User: How can an antibody grip a mostly helical surface where small, nonpolar side chains sit among a few charged and polar ones? The target is a stress-response A/B barrel domain-containing protein from Actinomycetes.

Target sequence: MTVHMGMLTLVETSTLADRESIRDGLEALVGVVPGLEKADVHFDLGLKDGNAALVFAMTFDSEESWRGYGAHPAHVAVIQERIAPVLASKSFVQIDGPLA

Starting antibody Fv: VH: DVQLQESGPSLVKPSQTLSLTCSVTGDSVSNNLWSWIRKFPGNRLEYMGYVFDEDISLYNPSLKSRISITRDTSKNQYYLDLNSVTTEDTATYYCANGFAEYWGQGTLVTVSA VL: DIVLTQSPATLSVTPGNSVSLSCRASQSVGDLLHWYQQKSHESPRLLIKYASRRASGIPSRFRGRGRGTRFRLSINSVETEDFGMYFCQQIGGSSITFGGGTKLEIK

Predicted structure:
């Protein structure tokens, strides 16, 4: 199992609706993208200035499934329509899964 | 707003490579998703493929051995190369942004001996 | 590949009447389906994205609905500028495909 994790920092003009749109888009990829078994998306609590806006963990059955996810039209659409318009910065890692 | 314009030959001989250029204004070809779509005689649309981000591309499986989509950020252009064409590749070729929201005007390419 | 089947192939209508165009997918695409209009000698124009969201500048008489494998585009009170070809497109599969189109023509 491969887990692709990321933290997204959004522009200061972004709203809760923007974060909800990103979460809904990522969650909807389960059952669409081959080998994507789980999507966990959580919003930052706002306890400290400068935090990322949200964190996600996308769980794949294999590294090959993760490689196919990168170019998959449904995933690229989430990036283009929901993430890119409000994105300030991002950080990613791929780790062995599952998460506990 | 984003504007796209196709350029290239209108006539190509069988077995040659069809090469088209899309010139983009209003956005950088290094950003977002840039695609080629074609319309055959008889109004059938085919999504040929796209380039997205630095090293991500998607090609229609029926074309995967013959197609290449590349870009040149210094000219703000991206390109279609379709190898080993036949008369079945006669179509109107569109460059487009996204899946697609902005379309070029289209260029008719005829493949004929 | 996910096959999109559009029906009817041709639809004749008198301006002022309403129509509904069908698009059926061979596999579920969720809401990842778009609709395009193409008039003679023009490039395609995006009408509806994600099954139900009108694109910028599209009149409210165009309405999309559906999810999964069955989708419809409704045009209430068809106007003379609405005649032309209509295509559905899916982006839910590993490849992107279009339907065969529906020709909307004057009766």
């Amino acid at each position: 199992m491969t887990v692709h994790m990321g933290m997204l920092t959004l522009v200061e003009t972004s709203t809760l609706a923007d974060r909800e749109s990103i979460r809904d888009g990522l969650e909807a990829l389960v059952g669409v993208v081959p080998g994507l078994e789980k999507a966990d998306v959580h919003f930052d609590l706002g306890l400290k200035d400068g935090n990322a806006a949200l964190v996600f963990a996308m769980t794949f059955d294999s590294e090959e499934s993760w490689r196919g996810y990168g170019a998959h039209p449904a995933h690229v659409a989430v990036i283009q329509e929901r993430i890119a318009p409000v994105l300030a910065s991002k950080s990613f890692v791929q780790i062995d899964g599952p998460l506990a | 707003d984003v504007q796209l314009q196709e350029s290239g030959p209108s006539l190509v001989k069988p077995s040659q490579t069809l090469s088209l250029t899309c010139s983009v204004t209003g956005d950088s070809v290094s950003n977002n998703l840039w695609s080629w779509i074609r319309k055959f005689p008889g109004n059938r649309l085919e999504y040929m493929g796209y380039v997205f981000d630095e090293d991500i591309s998607l090609y229609n499986p029926s074309l995967k051995s013959r197609i290449s989509i590349t870009r040149d950020t210094s000219k703000n252009q991206y390109y279609l190369d379709l190898n080993s064409v036949t008369t079945e590749d006669t179509a109107t070729y569109y460059c487009a942004n996204g899946f697609a929201e902005y379309w070029g005007q289209g260029t008719l390419v005829t493949v004929s001996a | 590949d996910i096959v999109l089947t559009q029906s009817p192939a041709t639809l004749s209508v008198t301006p002022g009447n309403s129509v509904s165009l069908s698009c059926r997918a061979s596999q579920s695409v969720g809401d990842l389906l778009h609709w395009y209009q193409q008039k003679s000698h023009e490039s395609p124009r995006l009408l509806i994205k994600y099954a139900s969201r009108r694109a910028s500048g599209i009149p409210s008489r165009f309405r999309g609905r559906g999810r999964g494998t069955r989708f419809r585009l409704s045009i209430n009170s068809v106007e003379t500028e609405d005649f032309g070809m209509y295509f559905c497109q899916q982006i839910g599969g590993s490849s992107i495909t279009f339907g065969g189109g529906t020709k909307l023509e004057i009766k």

Model: Such a surface calls for matching shape without burying unpaired polar groups. Every structure and binding effect here is a computer prediction, not a measurement. Numbering is sequential along each chain. Antibody residues carry VH or VL, and bare residues belong to the target. Each trial changes the template, the best design so far.

User: The first trial combines VH F52W, VH S57Q, VL Y50L and VL G92N. VH F52 packs on V76, I79 and Q80, and VL Y50 on E81. VH S57 grazes A71, while VL G92 grazes V32 and H72. Which way does predicted affinity shift?

Model: Predicted affinity drops sharply. VH W52 loses Q80, and although VL N92 packs on V32, neighboring VL G93 loses its backbone hydrogen bond to H72. The bulkier residues may disturb the fit, but no single change can be blamed.

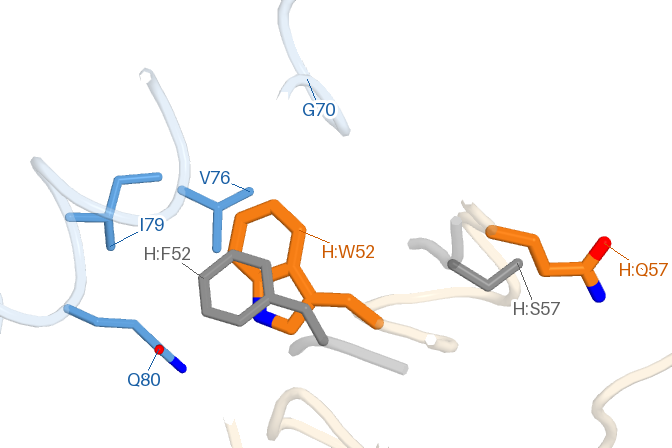
VH F52W and VH S57Q with G70, V76, I79 and Q80; close-ups show old side chains in gray, new ones in orange and target residues in blue. These views use one predicted model apiece and draw its polar contacts as dashes; a bond that most other predictions lack is treated as absent in the text.

User: VH L33, VH Y50 and VH F52 all pack on V76, and VH Y50 hydrogen-bonds to the A71 backbone. True or false: VH L33F, VH Y50I and VH F52Y together would favor binding.

Model: False; they are predicted to disfavor it strongly. No reliable pose emerges. Isoleucine cannot make that side-chain hydrogen bond, and reshaping the whole cluster around V76 may compound the loss.

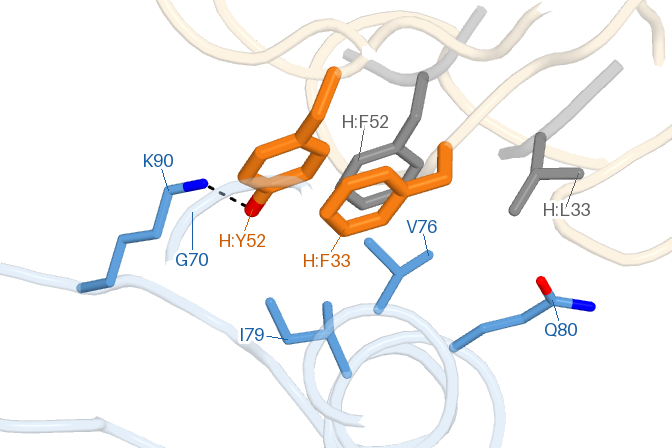
VH L33F and VH F52Y near V76, I79 and Q80.

User: VH F99, in CDR-H3, packs on P73, V76 and A77. Is the VH F99S variant expected to bind less well than the template?

Model: Yes, it is predicted to bind less well. Serine only brushes Q80, probably being too small and polar to cover the nonpolar patch under the ring.

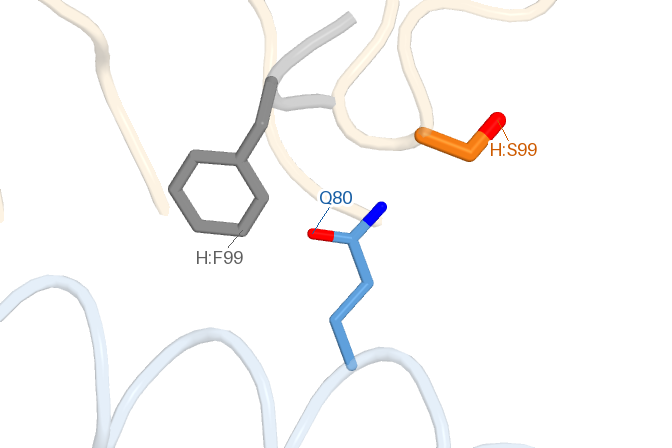
VH F99S beside Q80, with the old binder laid onto the new pose.

User: Now take VH Y50D, VL L32T and VL Y50R. The VH tyrosine meets A71 and V76, the leucine skims V32 and A74, and the VL tyrosine rests on E81. Up or down?

Model: Far down, by prediction, with no trustworthy pose. Arginine might suit E81, but aspartate beside nonpolar V76 could be costly to bury.

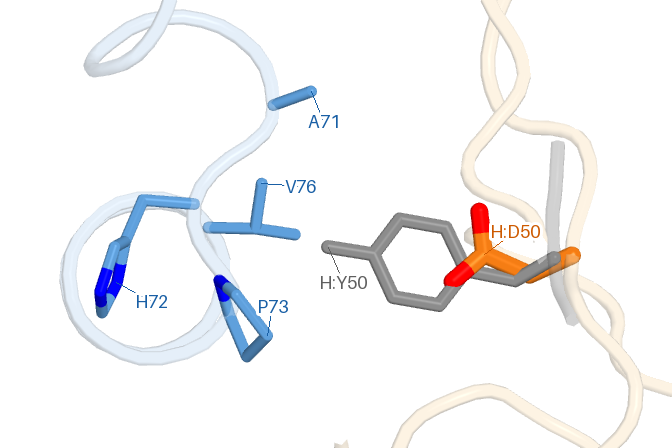
VH Y50D near A71, P73 and V76, overlaid on the template's pose.

User: VH S57 lies lightly against A71, VL L32 against V32 and A74, and VL Y50 packs on E81. Is it true that VH S57M, VL L32V and VL Y50F would favor binding?

Model: No, they are expected to hurt it badly. The VL changes look conservative, yet the complex cannot be placed with confidence, so contacts offer no explanation.

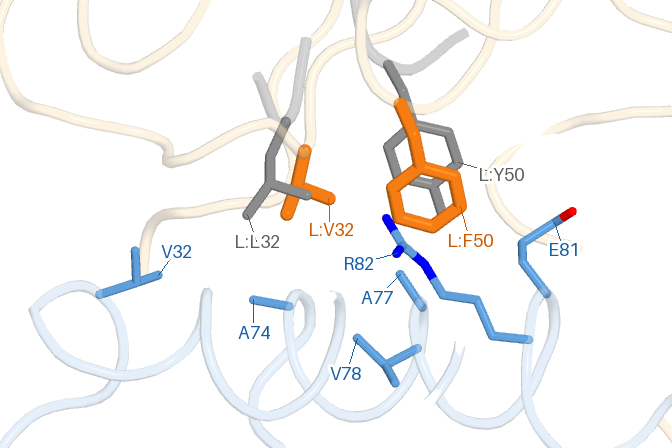
VL Y50F and VL L32V near V32, A74, E81 and R82.

User: VH Y50S, VH F99Y and VL Y50H alter the rings on A71 and V76, on P73, V76 and A77, and on E81, respectively. Is binding predicted to weaken?

Model: Yes, predicted binding is much weaker. VH Y99 keeps the ring's contacts and VL H50 hydrogen-bonds to E81, but VH S50 has no stable contact. Losing that tyrosine is a plausible, unisolated cause.

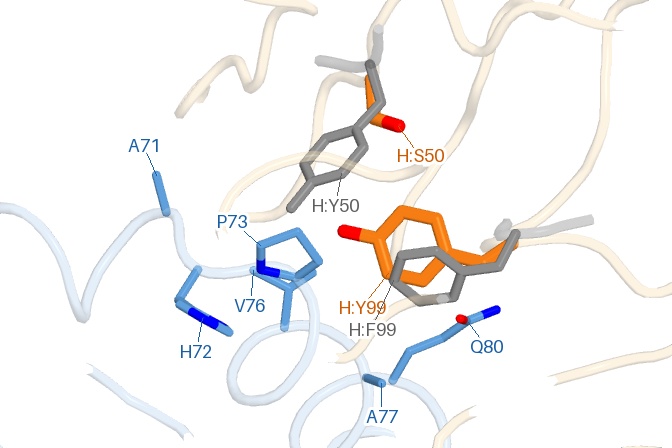
VH F99Y and VH Y50S near A71, P73, V76 and A77.

User: In CDR-L3, the VL G93 backbone hydrogen-bonds to H72, which VL G92 and VL S94 graze. Predict the effect of VL G92E, VL G93K and VL S94G, plus VH S57N at the edge of A71.

Model: Computed affinity falls steeply, and the pose is unresolved. Glycines permit tight turns and close approach, so long, charged replacements may distort this loop.

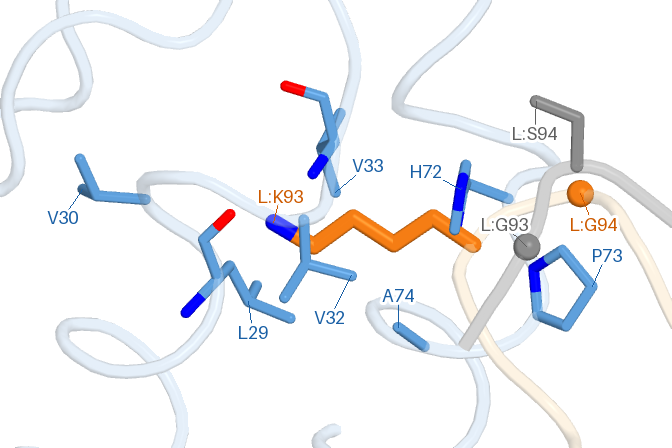
VL G93K and VL S94G near V32, H72 and P73, overlaid on the template's pose.

User: VL G30, in CDR-L1, has no steady contact with the target. True or false: VL G30T would favor binding.

Model: True, according to the prediction, and this becomes the template. Threonine just reaches V32. So light a contact explains little, though replacing glycine may also steady the loop.

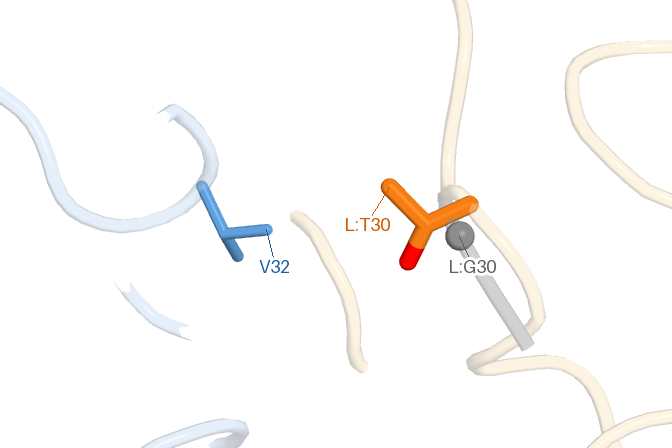
VL G30T beside V32.

User: Next come VH G98N, VL D31F, VL L32F and VL I91L. VH G98 grazes Q80, VL D31 has no lasting contact, VL L32 packs on V32, and VL I91 shares a backbone hydrogen bond with A74. Would this variant be expected to bind less well?

Model: No, it is predicted to bind better, and all these changes enter the template. VH N98 hydrogen-bonds to Q80, and VL L91 keeps the A74 bond. VL F31 covers D24, A28 and R82, while VL F32 spreads across A28, L29, V32, A74, A77 and V78. VL T30 now hydrogen-bonds to the A28 backbone. Small alanines probably leave room for the rings, though this trial cannot divide the credit.

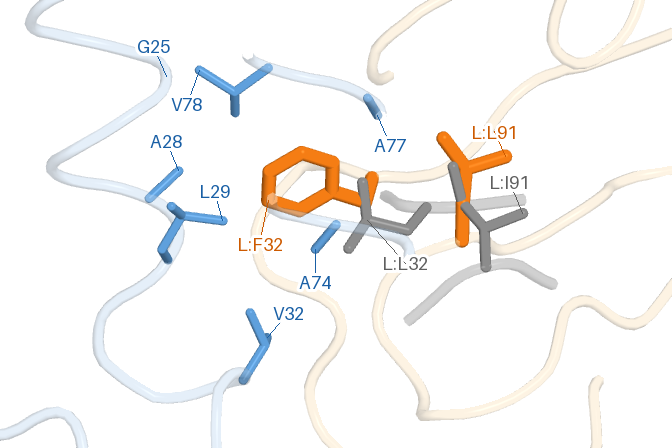
VL L32F and VL I91L near A28, L29, V32, A74 and V78.

User: Where does predicted affinity go with VH L33I, VH N98D, VL V29R and VL T30I? VH N98 bonds to Q80 and VL T30 to A28. VH L33 grazes V76 and Q80, and VL V29 grazes V32.

Model: Sharply downward in the prediction, without a dependable pose. Isoleucine lacks threonine's hydroxyl, and aspartate brings negative charge toward E81; either could contribute.

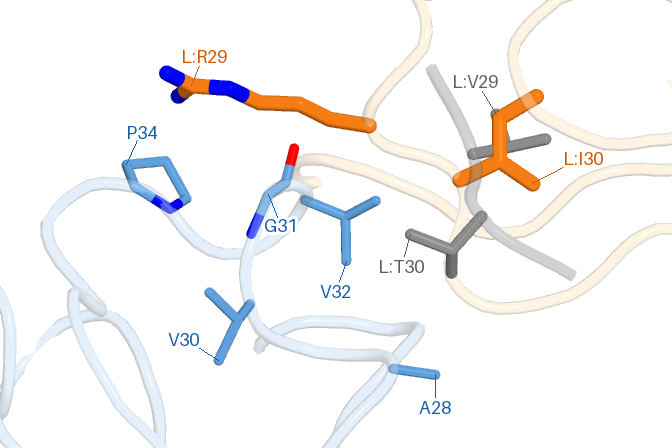
VL T30I and VL V29R near A28, G31 and V32, overlaid on the template's pose.

User: VH I56 skims G70 and V76, VH L58 packs on P73, and VH F99 on V76 and A77. True or false: VH I56F, VH L58E and VH F99Y would help.

Model: False; a large loss is predicted. VH F56 packs on G70 and A71, and VH Y99 hydrogen-bonds to the P73 backbone. However, VH E58 leaves P73 and VH N98 loses Q80, which may outweigh those gains.

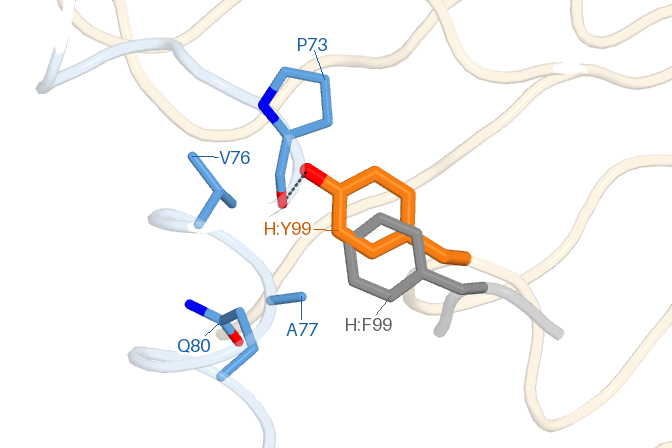
VH F99Y with P73, V76, A77 and Q80.

User: Consider VH L58K, VL S28T, VL V29L and VL S94L. VH L58 rests on P73, while the VL residues lightly touch the loop around V32 or the H72 and P73 pair. Is this variant expected to bind less well?

Model: Yes, its predicted binding is weaker. The VL contacts stay light, VH K58 merely brushes A71 and P73, and VH Y50 loses its packing on V76. As with glutamate, a charged side chain may be a poor partner for proline's ring.

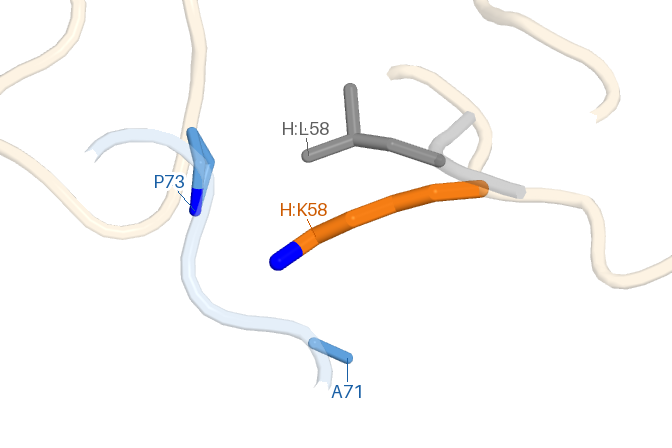
VH L58K near A71 and P73.

User: VH F52 covers V76, I79 and Q80, VL S28 grazes G31 and V32, VL F32 fills the patch around L29, and VL I96 packs on P73. Which direction for VH F52L, VL S28R, VL F32P and VL I96M?

Model: Modelled affinity drops a long way, and no convincing pose forms. Aromatic packing is removed from both chains, and proline may also bend CDR-L1.

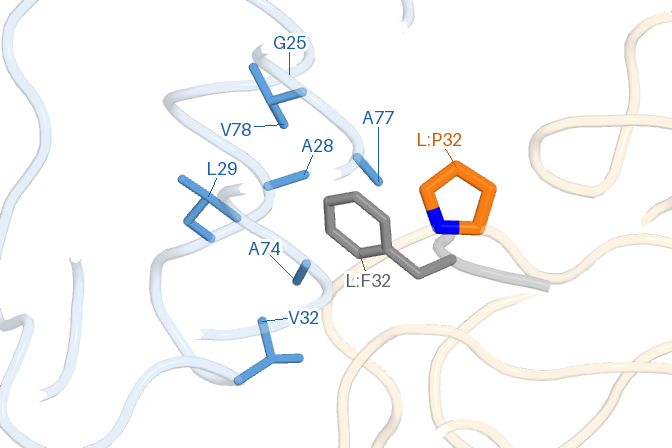
VL F32P near A28, L29, A74 and V78, overlaid on the template's pose.

User: VH N32, VH S57 and VH A100 make no steady target contact in this template. True or false: VH N32G, VH S57A and VH A100P would favor binding.

Model: True as modelled, and all are carried into the template. VH G32 barely reaches Q80 and the others remain out of contact. Nearby, VH L33 gains packing on Q80 and VH F99 on E81, though some other contacts fade. The benefit may come indirectly through loop shape, with proline stiffening CDR-H3.

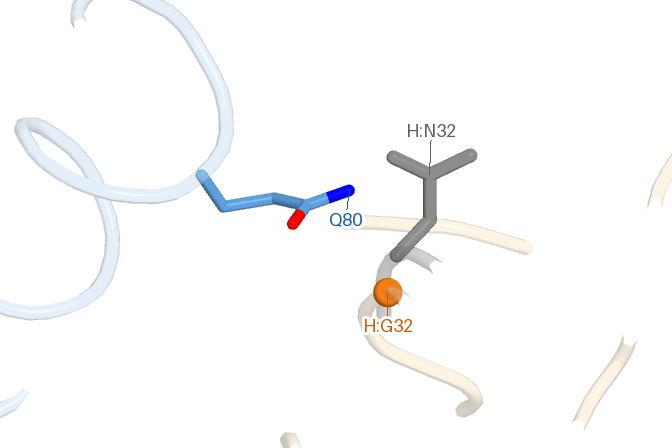
VH N32G beside Q80.

User: VL F31 packs on D24, G25, A28 and R82. Would the VL F31Y variant be expected to bind less well than the template?

Model: Yes, it is predicted to bind far less well, even though tyrosine hydrogen-bonds to R82 and the backbones of D24 and G25. It loses packing on D24 and G25, and the new bonds may not repay stripping water from the hydroxyl. The contacts alone do not explain so large a loss.

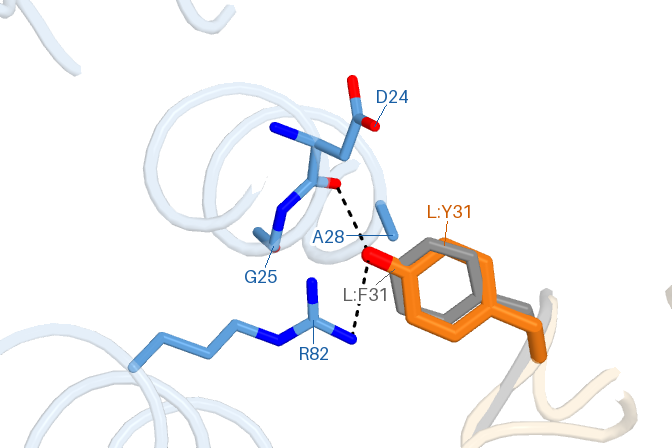
VL F31Y with D24, G25, A28 and R82.

User: VH F99 covers V76, A77 and E81, VL F31 and VL F32 flank A28, and framework residue VL K49 forms a salt bridge with E81. Predict the shift for VH F99V, VL F31Y, VL F32W and VL K49H.

Model: Steeply downward, computationally, with the pose uncertain. VL F31Y is already unfavorable alone, so this says little about tryptophan, although shrinking VH F99 and weakening the salt bridge could add to the cost.

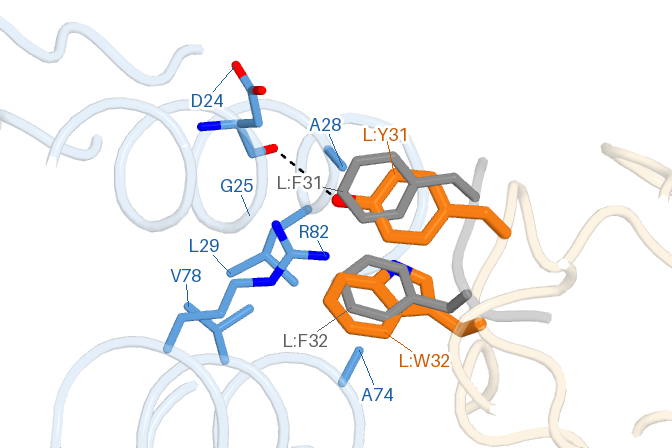
VL F32W and VL F31Y near D24, A28, L29, V78 and R82.

User: VL F32 packs on A28, L29, V32, A74 and V78. True or false: restoring the starting residue with VL F32L would favor binding.

Model: False; it is predicted to disfavor binding heavily. Leucine keeps only V32. This isolated change supports a major role for phenylalanine, whose broad ring apparently bridges the helices where leucine falls short.

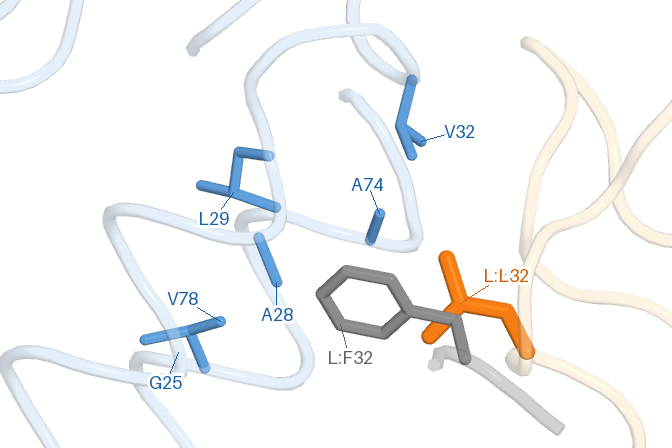
VL F32L near A28, L29, V32, A74 and V78.

User: VL F31 lies across D24, G25, A28 and R82, VL K49 pairs with E81, and VL I96 packs on P73. Is a variant with VL F31I, VL K49L and VL I96A expected to bind less well than the template?

Model: Yes, much less well by prediction, and no pose is credible. The flat ring and the salt bridge go, and alanine probably cannot reach P73. Their separate costs are unknown.

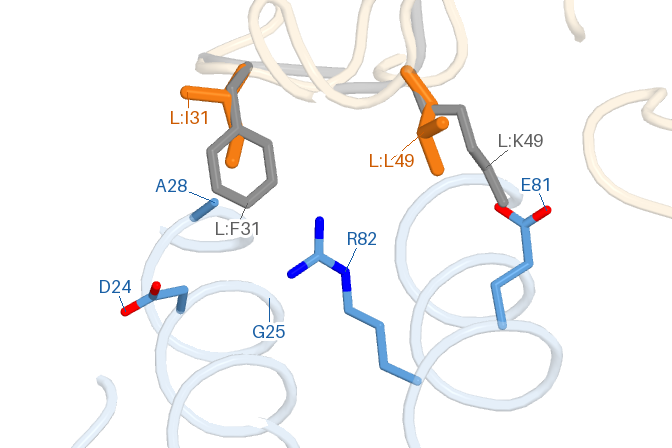
VL F31I and VL K49L near D24, A28, E81 and R82, overlaid on the template's pose.

User: Which design is best overall, and what does this target want?

Model: The best is the current template, carrying VH N32G, VH S57A, VH G98N, VH A100P, VL G30T, VL D31F, VL L32F and VL I91L. It is predicted to bind far better than the start, with a confidently modelled interface.

Final sequences: VH: DVQLQESGPSLVKPSQTLSLTCSVTGDSVSNGLWSWIRKFPGNRLEYMGYVFDEDIALYNPSLKSRISITRDTSKNQYYLDLNSVTTEDTATYYCANNFPEYWGQGTLVTVSA VL: DIVLTQSPATLSVTPGNSVSLSCRASQSVTFFLHWYQQKSHESPRLLIKYASRRASGIPSRFRGRGRGTRFRLSINSVETEDFGMYFCQQLGGSSITFGGGTKLEIK

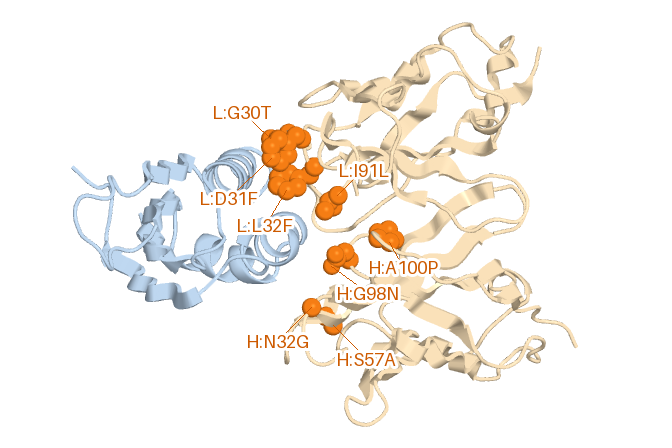
The final complex, with the target pale blue, the binder pale orange and side chains that differ from the start as orange spheres.

The predictions favor aromatic rings over the target's small nonpolar residues. Single changes give the clearest support to VL F32 between L29 and V78, VL F31 across G25 and A28, and VH F99 on V76 and A77. They also favor threonine over glycine at VL position 30.

Combined trials suggest, less firmly, keeping VH Y50 and VH F52 on V76, with aliphatic VH L58 and VL I96 on P73. Polar anchors complete the modelled interface: VH N98 to Q80, VL K49 and VL Y50 to E81, VL T30 to the A28 backbone, and the VL L91 backbone to A74.

The predictions argue against shrinking the key rings, adding a hydroxyl to VL F31 and, more tentatively, placing charges against P73 or V76 or crowding the CDR-L3 glycines. Here they favor close nonpolar fit over simply adding hydrogen bonds.